# Shaping an antibody Fv against a DNA polymerase V subunit

The starting design is an antibody Fv modelled on a loop-rich face of its target, the autoproteolytic subunit of translesion error-prone DNA polymerase V from Xanthomonadaceae.

Target: MNMRVACGFPSPAEDFQSGPMSLTDLVVRNPTATFYATAEGESMEGFDIHDGDTLVLDRSIDAQDGDICLVVWDGGLLVKQLYARQGTVRLLSGHPDHPPIELGDGEELHVWGVVTWSFRKHFKRKA

Starting design: VH: EVQLQQSGAELVKPGASVKLSCTASGFKTPLTHVHWVKQRPEQGLEWIGRIDTIFGDTRYDPKFQGKATITADTSSNSAYLQVSSLTSEDTAVYYCARPPQVLSSLEYWGQGTSVTVSS VL: DIQMTQTTSSLSASLGDRVTISCRASQDIGDYLNWYQQKPDGTVKLLIYYASDLYSGVPSRFSGSGSGTDYSLTISNLEQEDVATYFCQQTYSYIFTFGGGTKLEIK

Predicted complex (target, then binder):
């Protein structure tokens, strides 16, 4: 059973309910192209992605301007927002202390996958 | 300078299959995505699908799932479109096109391959 | 599927004219829209991407505008070489779709 919960003051008149929802139905559009990763570190907080969050990646999506992507850059894997406007390609950090990475002529960018969802566990006690 | 060269015109019978080729030359970056587009006579453009030539991942418009098969051969810098179980509705010009890796805009287009299905 | 509609299938204009070609999406596509030119010989070229960004080497008399569901391609100072069919395309969804095309002829 799905419920809507207002943030702030509870609403007794809130009676909208949806039928059962599988998390897979929500986040998986192409199962053979869907992958999961665990976010590490703080560099992604500008994307509201925090250490320990589960990321859903979809390799069937072609990355475009504004997408948050897992990219292969300088021998490593980075989560960046893609800027691709007016003939310019940049990889934007989600953290103010990290300047954009500018792609020059002949520099190779590999987008491994597009980040479609992030999930954060709040309950910390072990059952 | 940069070019997508497509294979020549095909005249084929109903029920057969045809395999079209698209070969890239003159590009400074690896051939990563290749798209295929269909245009029936006197009609508009239809997106068939695309392949990521590095990983082999494909995506198709559902209308072409099972009808079209896109493959690639990175050693020859080529992509292929196979169209099976041909009918008169498959008579068309077929284009290959390449986007920049980080855009979905079709920057470069091949010259097109005419396929005629006649009984 | 997202449907792309170009209600004008053909139009005629004079050299030097300003023409506008419309494209409407069945839903908001977030400016993920391209414009292409297909010459009579079948040659296809990219003109505009992301609704308004001019592709490298395309004459500045071409411009794109719009947002949400309604988009336009404008050609100012029409020239003979602009005789072509113009297609919009959305890339917002997993399935890309084209408009039906607008054929432009010179009177």
């Amino acid at each position: 059973m799905n419920m809507r919960v207002a943030c702030g003051f509870p609403s007794p008149a809130e009676d909208f309910q949806s039928g059962p929802m599988s998390l897979t139905d929500l986040v998986v559009r192409n199962p053979t192209a869907t992958f999961y990763a665990t976010a590490e570190g703080e560099s992604m907080e500008g994307f509201d992605i925090h250490d320990g969050d589960t990321l859903v990646l979809d390799r069937s999506i072609d990355a475009q301007d504004g997408d948050i992507c897992l990219v292969v850059w300088d021998g490593g894997l980075l989560v960046k927002q893609l800027y691709a406007r007016q003939g310019t390609v940049r990889l934007l950090s989600g953290h103010p202390d990290h300047p954009p990475i500018e792609l020059g002529d002949g520099e190779e960018l590999h987008v491994w996958g597009v980040v479609t969802w992030s999930f954060r566990k709040h309950f910390k006690r072990k059952a | 300078e940069v070019q997508l060269q497509q294979s020549g015109a095909e005249l084929v019978k109903p029920g057969a299959s045809v395999k079209l080729s698209c070969t890239a030359s003159g590009f400074k970056t690896p051939l990563t995505h290749v798209h295929w587009v269909k245009q029936r006579p006197e009609q508009g453009l239809e997106w068939i699908g695309r392949i990521d030539t590095i990983f082999g991942d494909t995506r198709y418009d559902p209308k072409f799932q099972g009808k079209a098969t896109i493959t690639a051969d990175t050693s020859s810098n080529s992509a292929y479109l196979q169209v099976s179980s041909l009918t008169s509705e498959d008579t068309a010009v077929y284009y290959c096109a390449r986007p920049p890796q980080v855009l979905s805009s079709l920057e470069y287009w091949g010259q097109g391959t005419s396929v005629t299905v006649s009984s | 599927d997202i449907q792309m509609t170009q209600t004008t299938s053909s139009l005629s204009a004079s050299l030097g004219d300003r023409v506008t070609i419309s494209c409407r999406a069945s839903q908001d596509i977030g400016d993920y829209l391209n414009w292409y030119q297909q010459k009579p010989d079948g040659t296809v070229k990219l003109l505009i991407y992301y609704a308004s960004d001019l592709y490298s080497g395309v004459p500045s008399r071409f411009s794109g505008s719009g947002s949400g569901t309604d988009y336009s391609l404008t050609i100012s100072n029409l020239e003979q070489e602009d005789v072509a069919t113009y297609f919009c395309q959305q890339t917002y969804s997993y399935i890309f779709t084209f408009g039906g095309g607008t054929k432009l002829e010179i009177k």

Numbering is sequential along each chain. The heavy chain forms salt bridges with target Arg59 and Asp62 and rests Val102 against target Leu82, Val89 and Leu109. The light chain meets target Gln64 and the stretch from Arg85 to Gly87.

All structures and binding outcomes here are computed, not measured. Each variant is built on, and compared with, the baseline: the best design so far.

## 1. Heavy 54 and 55, light 94

What follows from heavy isoleucine 54 to valine, heavy phenylalanine 55 to aspartate and light tyrosine 94 to asparagine? The originals touch target His110, Arg59, and Arg29 with Ile61, respectively.

Predicted affinity is lower, so the baseline stays. Heavy Asp55 forms a salt bridge with target Arg59, but the other two positions lose steady contact, which may outweigh it.

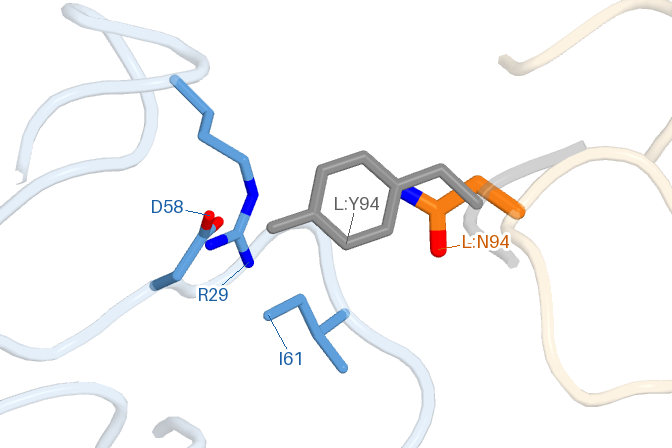
Light tyrosine 94 (gray) to asparagine (orange), with target Arg29, Asp58 and Ile61 in blue. Dashes in these pictures mark polar contacts in a single prediction; the text counts only contacts that most of the models share.

## 2. Heavy 59 and 104, light 96

What about heavy arginine 59 to tyrosine, heavy serine 104 to aspartate and light phenylalanine 96 to leucine? The arginine bonds to target Ser60 and Asp62, the serine touches target Gln64, and the phenylalanine grazes target Asp62.

This variant scores far below the baseline and cannot be placed reliably. Removing positive charge and adding negative charge near target Asp62 may be responsible.

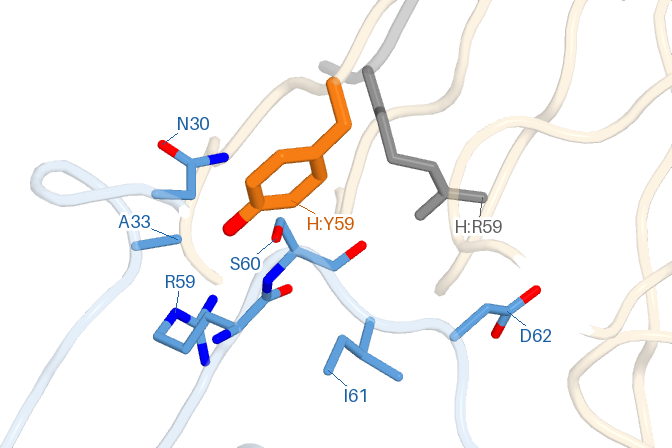
Heavy arginine 59 to tyrosine, near target Ser60 and Asp62.

## 3. Heavy 57 and 99, light 50

How do heavy aspartate 57 to isoleucine, heavy proline 99 to serine and light tyrosine 50 to glutamine fare? The aspartate pairs with target Arg59, the proline has no steady partner, and the tyrosine lies against target Arg85.

The set is predicted to be neutral and is not kept. Heavy Ile57 rests on target Arg59 and Ser60, while light Gln50 only brushes the target. New hydrogen bonds to the backbone of target Ala63 and Val111 may offset the lost salt bridge.

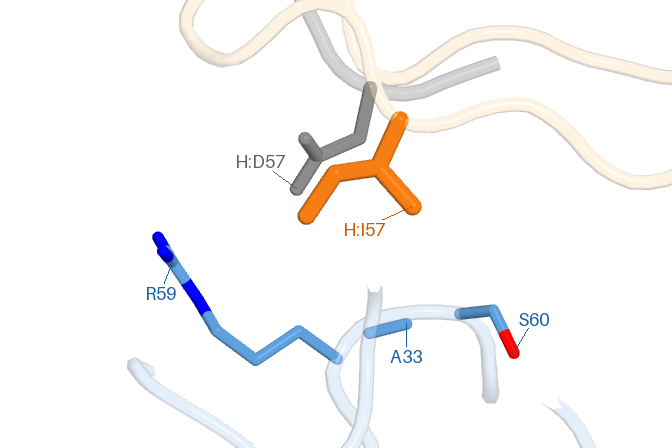
Heavy aspartate 57 to isoleucine, beside target Ala33, Arg59 and Ser60.

## 4. Heavy 32 and 99, light 94

What comes of heavy threonine 32 to serine, heavy proline 99 to glycine and light tyrosine 94 to lysine? Only the tyrosine has steady contacts, with target Arg29 and Ile61.

Predicted affinity is much lower, with no dependable binding geometry. Lysine might repel target Arg29, and glycine might loosen the third heavy loop.

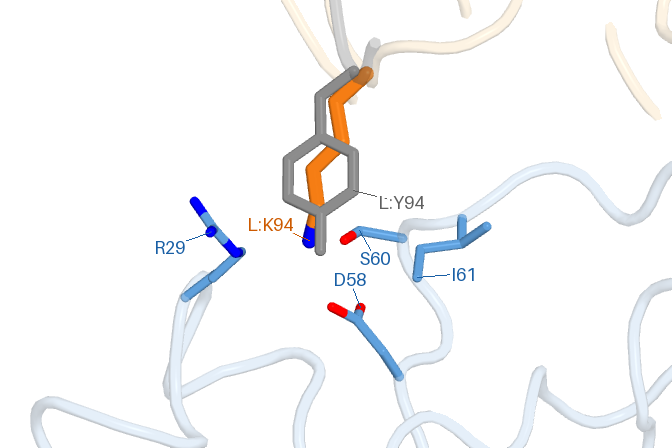
Light tyrosine 94 to lysine, laid onto the earlier pose near target Arg29, Asp58 and Ile61.

## 5. Heavy 104 and 105, light 94

Do heavy serine 104 to asparagine, heavy serine 105 to alanine and light tyrosine 94 to asparagine change anything? Heavy Ser104 touches target Gln64, heavy Ser105 lacks steady contact, and the tyrosine meets target Arg29 and Ile61.

The variant scores about level with the baseline, which stays. Heavy Asn104 hydrogen-bonds to target Ala63 and Gln64, and light Asn94 to target Ser60. These gains perhaps balance losing the ring and heavy Arg50's bond to target Ser60.

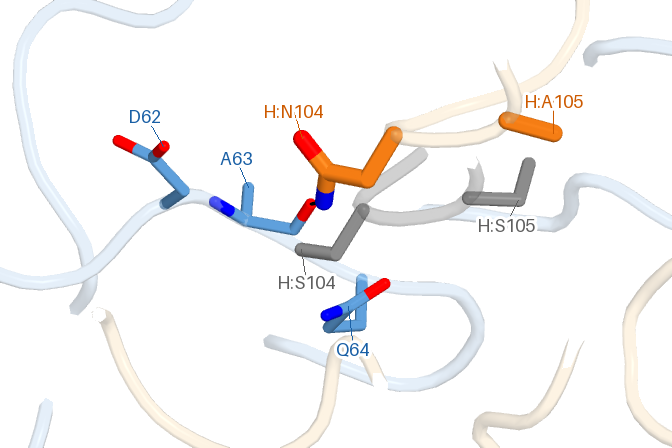
Heavy serine 104 to asparagine and serine 105 to alanine, with target Asp62, Ala63 and Gln64.

## 6. Light 50

What does light tyrosine 50 to tryptophan do, where the ring lies against target Arg85?

It is predicted to destabilize the complex greatly, leaving the Fv's placement uncertain. The larger ring probably does not fit.

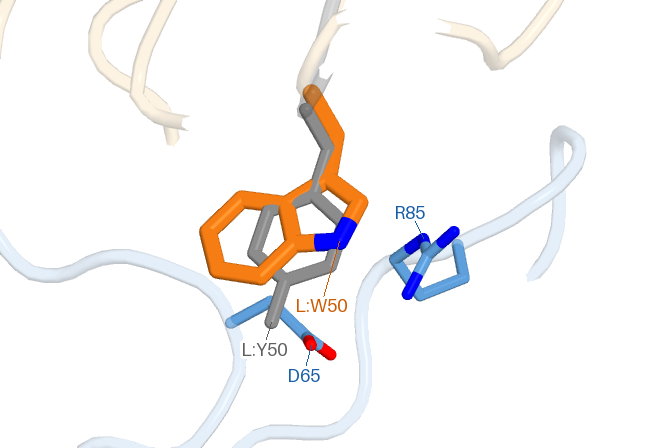
Light tyrosine 50 to tryptophan, near target Asp65 and Arg85.

## 7. Heavy 55 and 57, light 50

What about heavy phenylalanine 55 to aspartate, heavy aspartate 57 to isoleucine and light tyrosine 50 to glutamine? Both heavy residues contact target Arg59, and the tyrosine contacts target Arg85.

Predicted affinity is higher, and this becomes the baseline. Heavy Asp55 takes over the salt bridge, heavy Ile57 nestles against target Ala33, Arg59 and Ser60, and light Gln50 touches target Arg85, bonding through its own backbone. Heavy Thr58 and Ser104 gain hydrogen bonds, though heavy Arg59 loses its salt bridge.

These substitutions brought no net gain in variants 1 and 3. They may work together, with the relocated acid freeing heavy position 57 for packing.

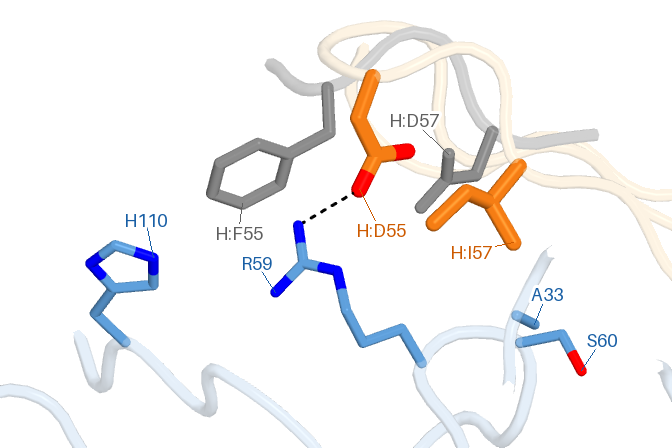
Heavy aspartate 57 to isoleucine and phenylalanine 55 to aspartate, around target Ala33, Arg59 and Ser60.

## 8. Light 53

How does light aspartate 53 to histidine fare? The aspartate forms a salt bridge with target Arg85 and bonds to target Gln86's backbone.

The substitution is predicted to impair binding severely, and no clear pose emerges. Losing the charge partner for target Arg85 is the likely cause.

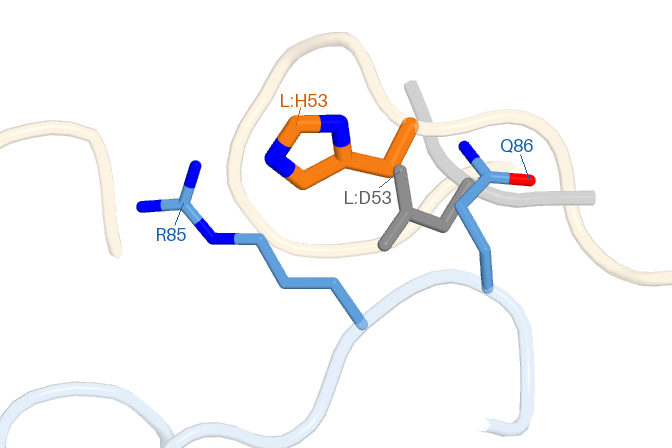
Light aspartate 53 to histidine, beside target Arg85 and Gln86.

## 9. Heavy 57 and 59, light 32

What follows from heavy isoleucine 57 to tyrosine, heavy arginine 59 to serine and light tyrosine 32 to isoleucine? Heavy Ile57 touches target Ala33, Arg59 and Ser60; heavy Arg59 bonds to target Ser60; light Tyr32 meets target Gln64 and Asp65.

The variant scores far below the baseline. The Fv shifts, with heavy Tyr57 reaching target Thr32 and Phe35. Heavy Ser59 loses contact, and light Ile32 lacks the bond to target Asp65's backbone. The lost polar anchors plausibly outweigh the new contacts.

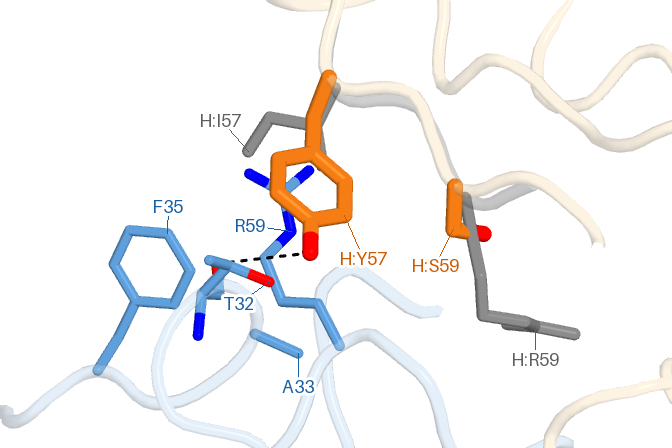
Heavy isoleucine 57 to tyrosine and arginine 59 to serine, with the old binder laid onto the new pose near target Thr32, Ala33, Phe35 and Arg59.

## 10. Light 91

What does light threonine 91 to histidine do? The threonine hydrogen-bonds to target Gln64 through both backbone and side chain.

It is predicted to be strongly deleterious, with no trustworthy pose. The ring probably crowds a spot suited to a small hydroxyl.

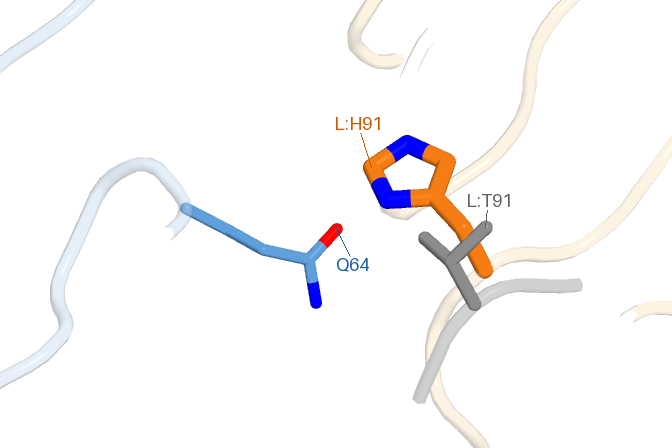
Light threonine 91 to histidine, beside target Gln64.

## 11. Light 32, 50 and 94

On the light chain, what about tyrosine 32 to arginine, glutamine 50 to arginine and tyrosine 94 to histidine? The first contacts target Gln64 and Asp65, the second target Arg85, and the third target Arg29, Asp58, Ser60 and Ile61.

Predicted affinity is far lower, and the pose is unresolved. Added positive charge near target Arg85 may contribute, though no substitution is isolated.

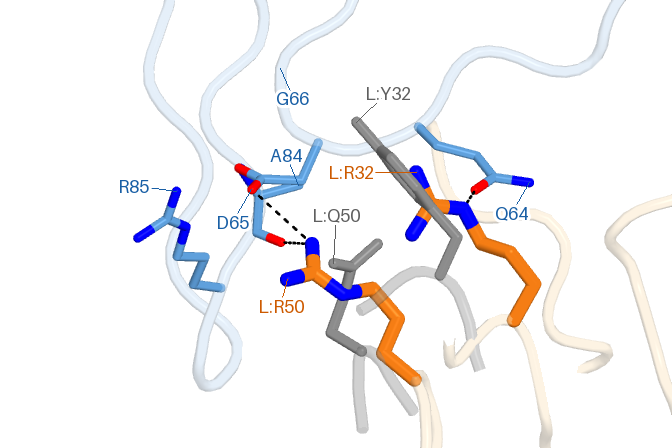
Light glutamine 50 to arginine and tyrosine 32 to arginine, near target Gln64, Asp65 and Arg85.

## 12. Heavy 29

What comes of heavy threonine 29 to histidine, where the threonine touches target Glu108?

The substitution is predicted to be neutral and is not kept. Histidine adds a hydrogen bond to that glutamate, perhaps only replacing bonds to water.

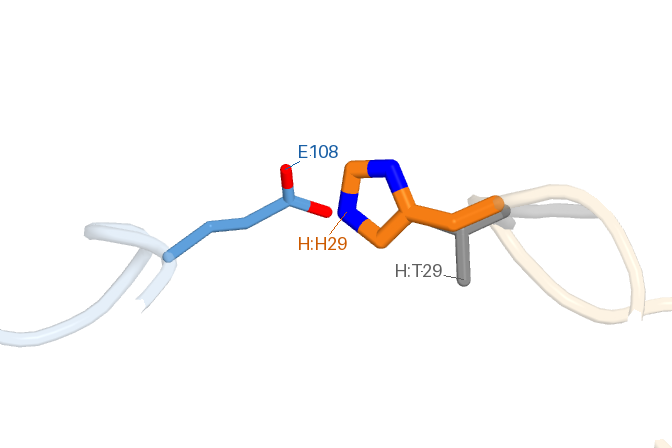
Heavy threonine 29 to histidine, beside target Glu108.

## 13. Heavy 58

How does heavy threonine 58 to isoleucine fare? The threonine's backbone bonds to target Asn30.

It scores far below the baseline. That bond survives, while heavy Arg50 and Arg59 rearrange around target Ser60 and Asp62. These contacts do not explain so large a drop.

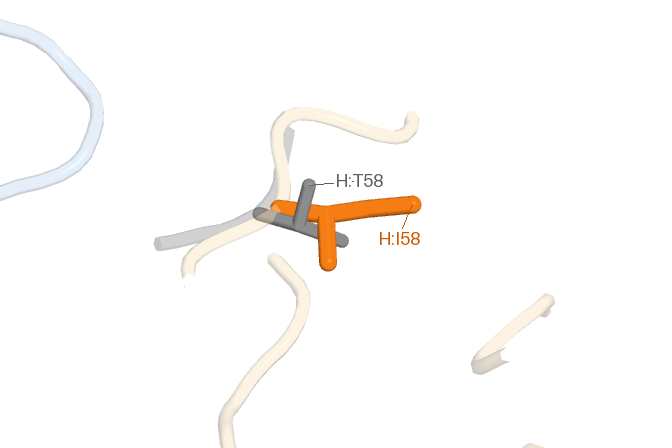
Heavy threonine 58 to isoleucine, with no target residue close enough to draw.

## 14. Heavy 35

What does heavy histidine 35 to tyrosine do? The histidine hydrogen-bonds to target Asp62.

It is predicted to improve binding and joins the baseline. Tyrosine keeps the bond and also presses against target Asp62, as heavy Hisic33 now does. A snugger enclosure of the aspartate likely explains the gain.

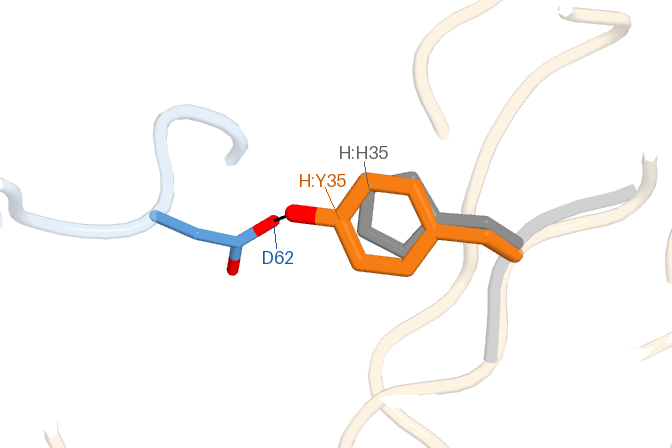
Heavy histidine 35 to tyrosine, beside target Asp62.

## 15. Light 53

What about light aspartate 53 to leucine, where the aspartate bonds to target Arg85 and Gln86?

Predicted affinity is much lower. Leucine touches both but bonds to neither, and light Tyr49 and Gln50 also lose contacts. Together with variant 8, this suggests the carboxylate matters.

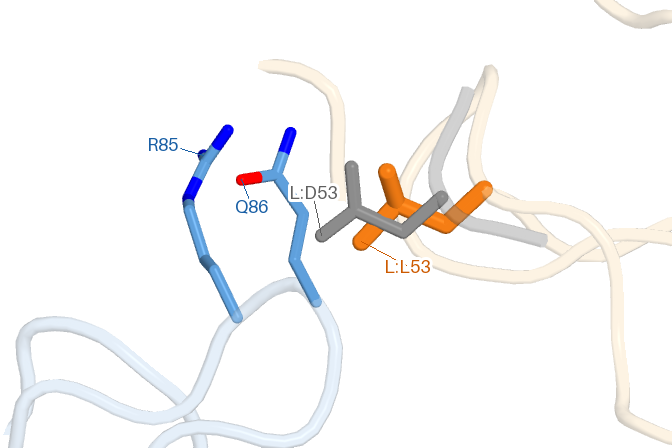
Light aspartate 53 to leucine, beside target Arg85 and Gln86.

## 16. Heavy 50 and 58, light 94

What follows from heavy arginine 50 to tyrosine, heavy threonine 58 to tyrosine and light tyrosine 94 to phenylalanine? The arginine bonds to target Ser60 and Asp62, the threonine to target Asn30, and the tyrosine to target Asp58 and Ser60.

The set is predicted to destabilize the complex greatly. Both heavy positions keep their hydrogen bonds, but the salt bridge to target Asp62 disappears, and light Phe94 merely skims the surface. Either loss could contribute, as could replacing heavy Thr58.

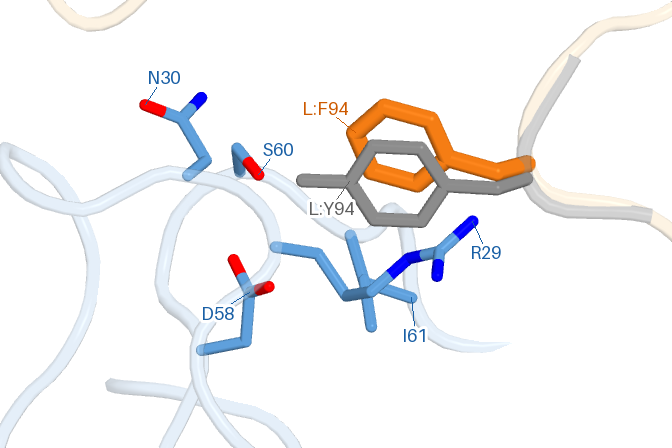
Light tyrosine 94 to phenylalanine, near target Arg29, Asp58, Ser60 and Ile61.

## What this target wants from a binder

The best design is variant 14, with predicted affinity far higher than the start. It carries heavy Tyr35, Asp55 and Ile57, and light Gln50.

Final design: VH: EVQLQQSGAELVKPGASVKLSCTASGFKTPLTHVYWVKQRPEQGLEWIGRIDTIDGITRYDPKFQGKATITADTSSNSAYLQVSSLTSEDTAVYYCARPPQVLSSLEYWGQGTSVTVSS VL: DIQMTQTTSSLSASLGDRVTISCRASQDIGDYLNWYQQKPDGTVKLLIYQASDLYSGVPSRFSGSGSGTDYSLTISNLEQEDVATYFCQQTYSYIFTFGGGTKLEIK

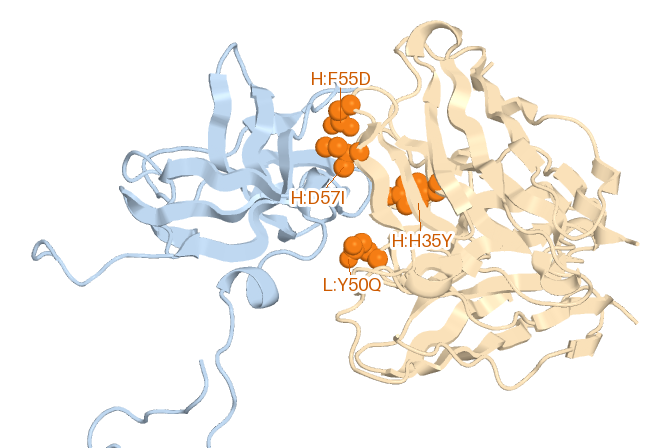
The final complex, target pale blue and binder pale orange, with changed side chains as orange spheres.

The predictions favor matched charges: heavy Asp55 for target Arg59, light Asp53 for target Arg85, and heavy Arg50 for target Asp62, enclosed by the hydrogen-bonding rings of heavy His33 and Tyr35. Around target Gln64, they favor small, polar light Thr91 alongside light Tyr32 and heavy Ser104. Aliphatic heavy Ile57 and Val102 supply packing, while light Tyr94 offers both a ring and a hydroxyl.

Single substitutions argue against removing the acid at light 53, placing tryptophan at light 50 or histidine at light 91, and putting isoleucine at heavy 58. Less directly, the predictions disfavor losing heavy Arg50 or Arg59, or adding positive charge near the target's arginines.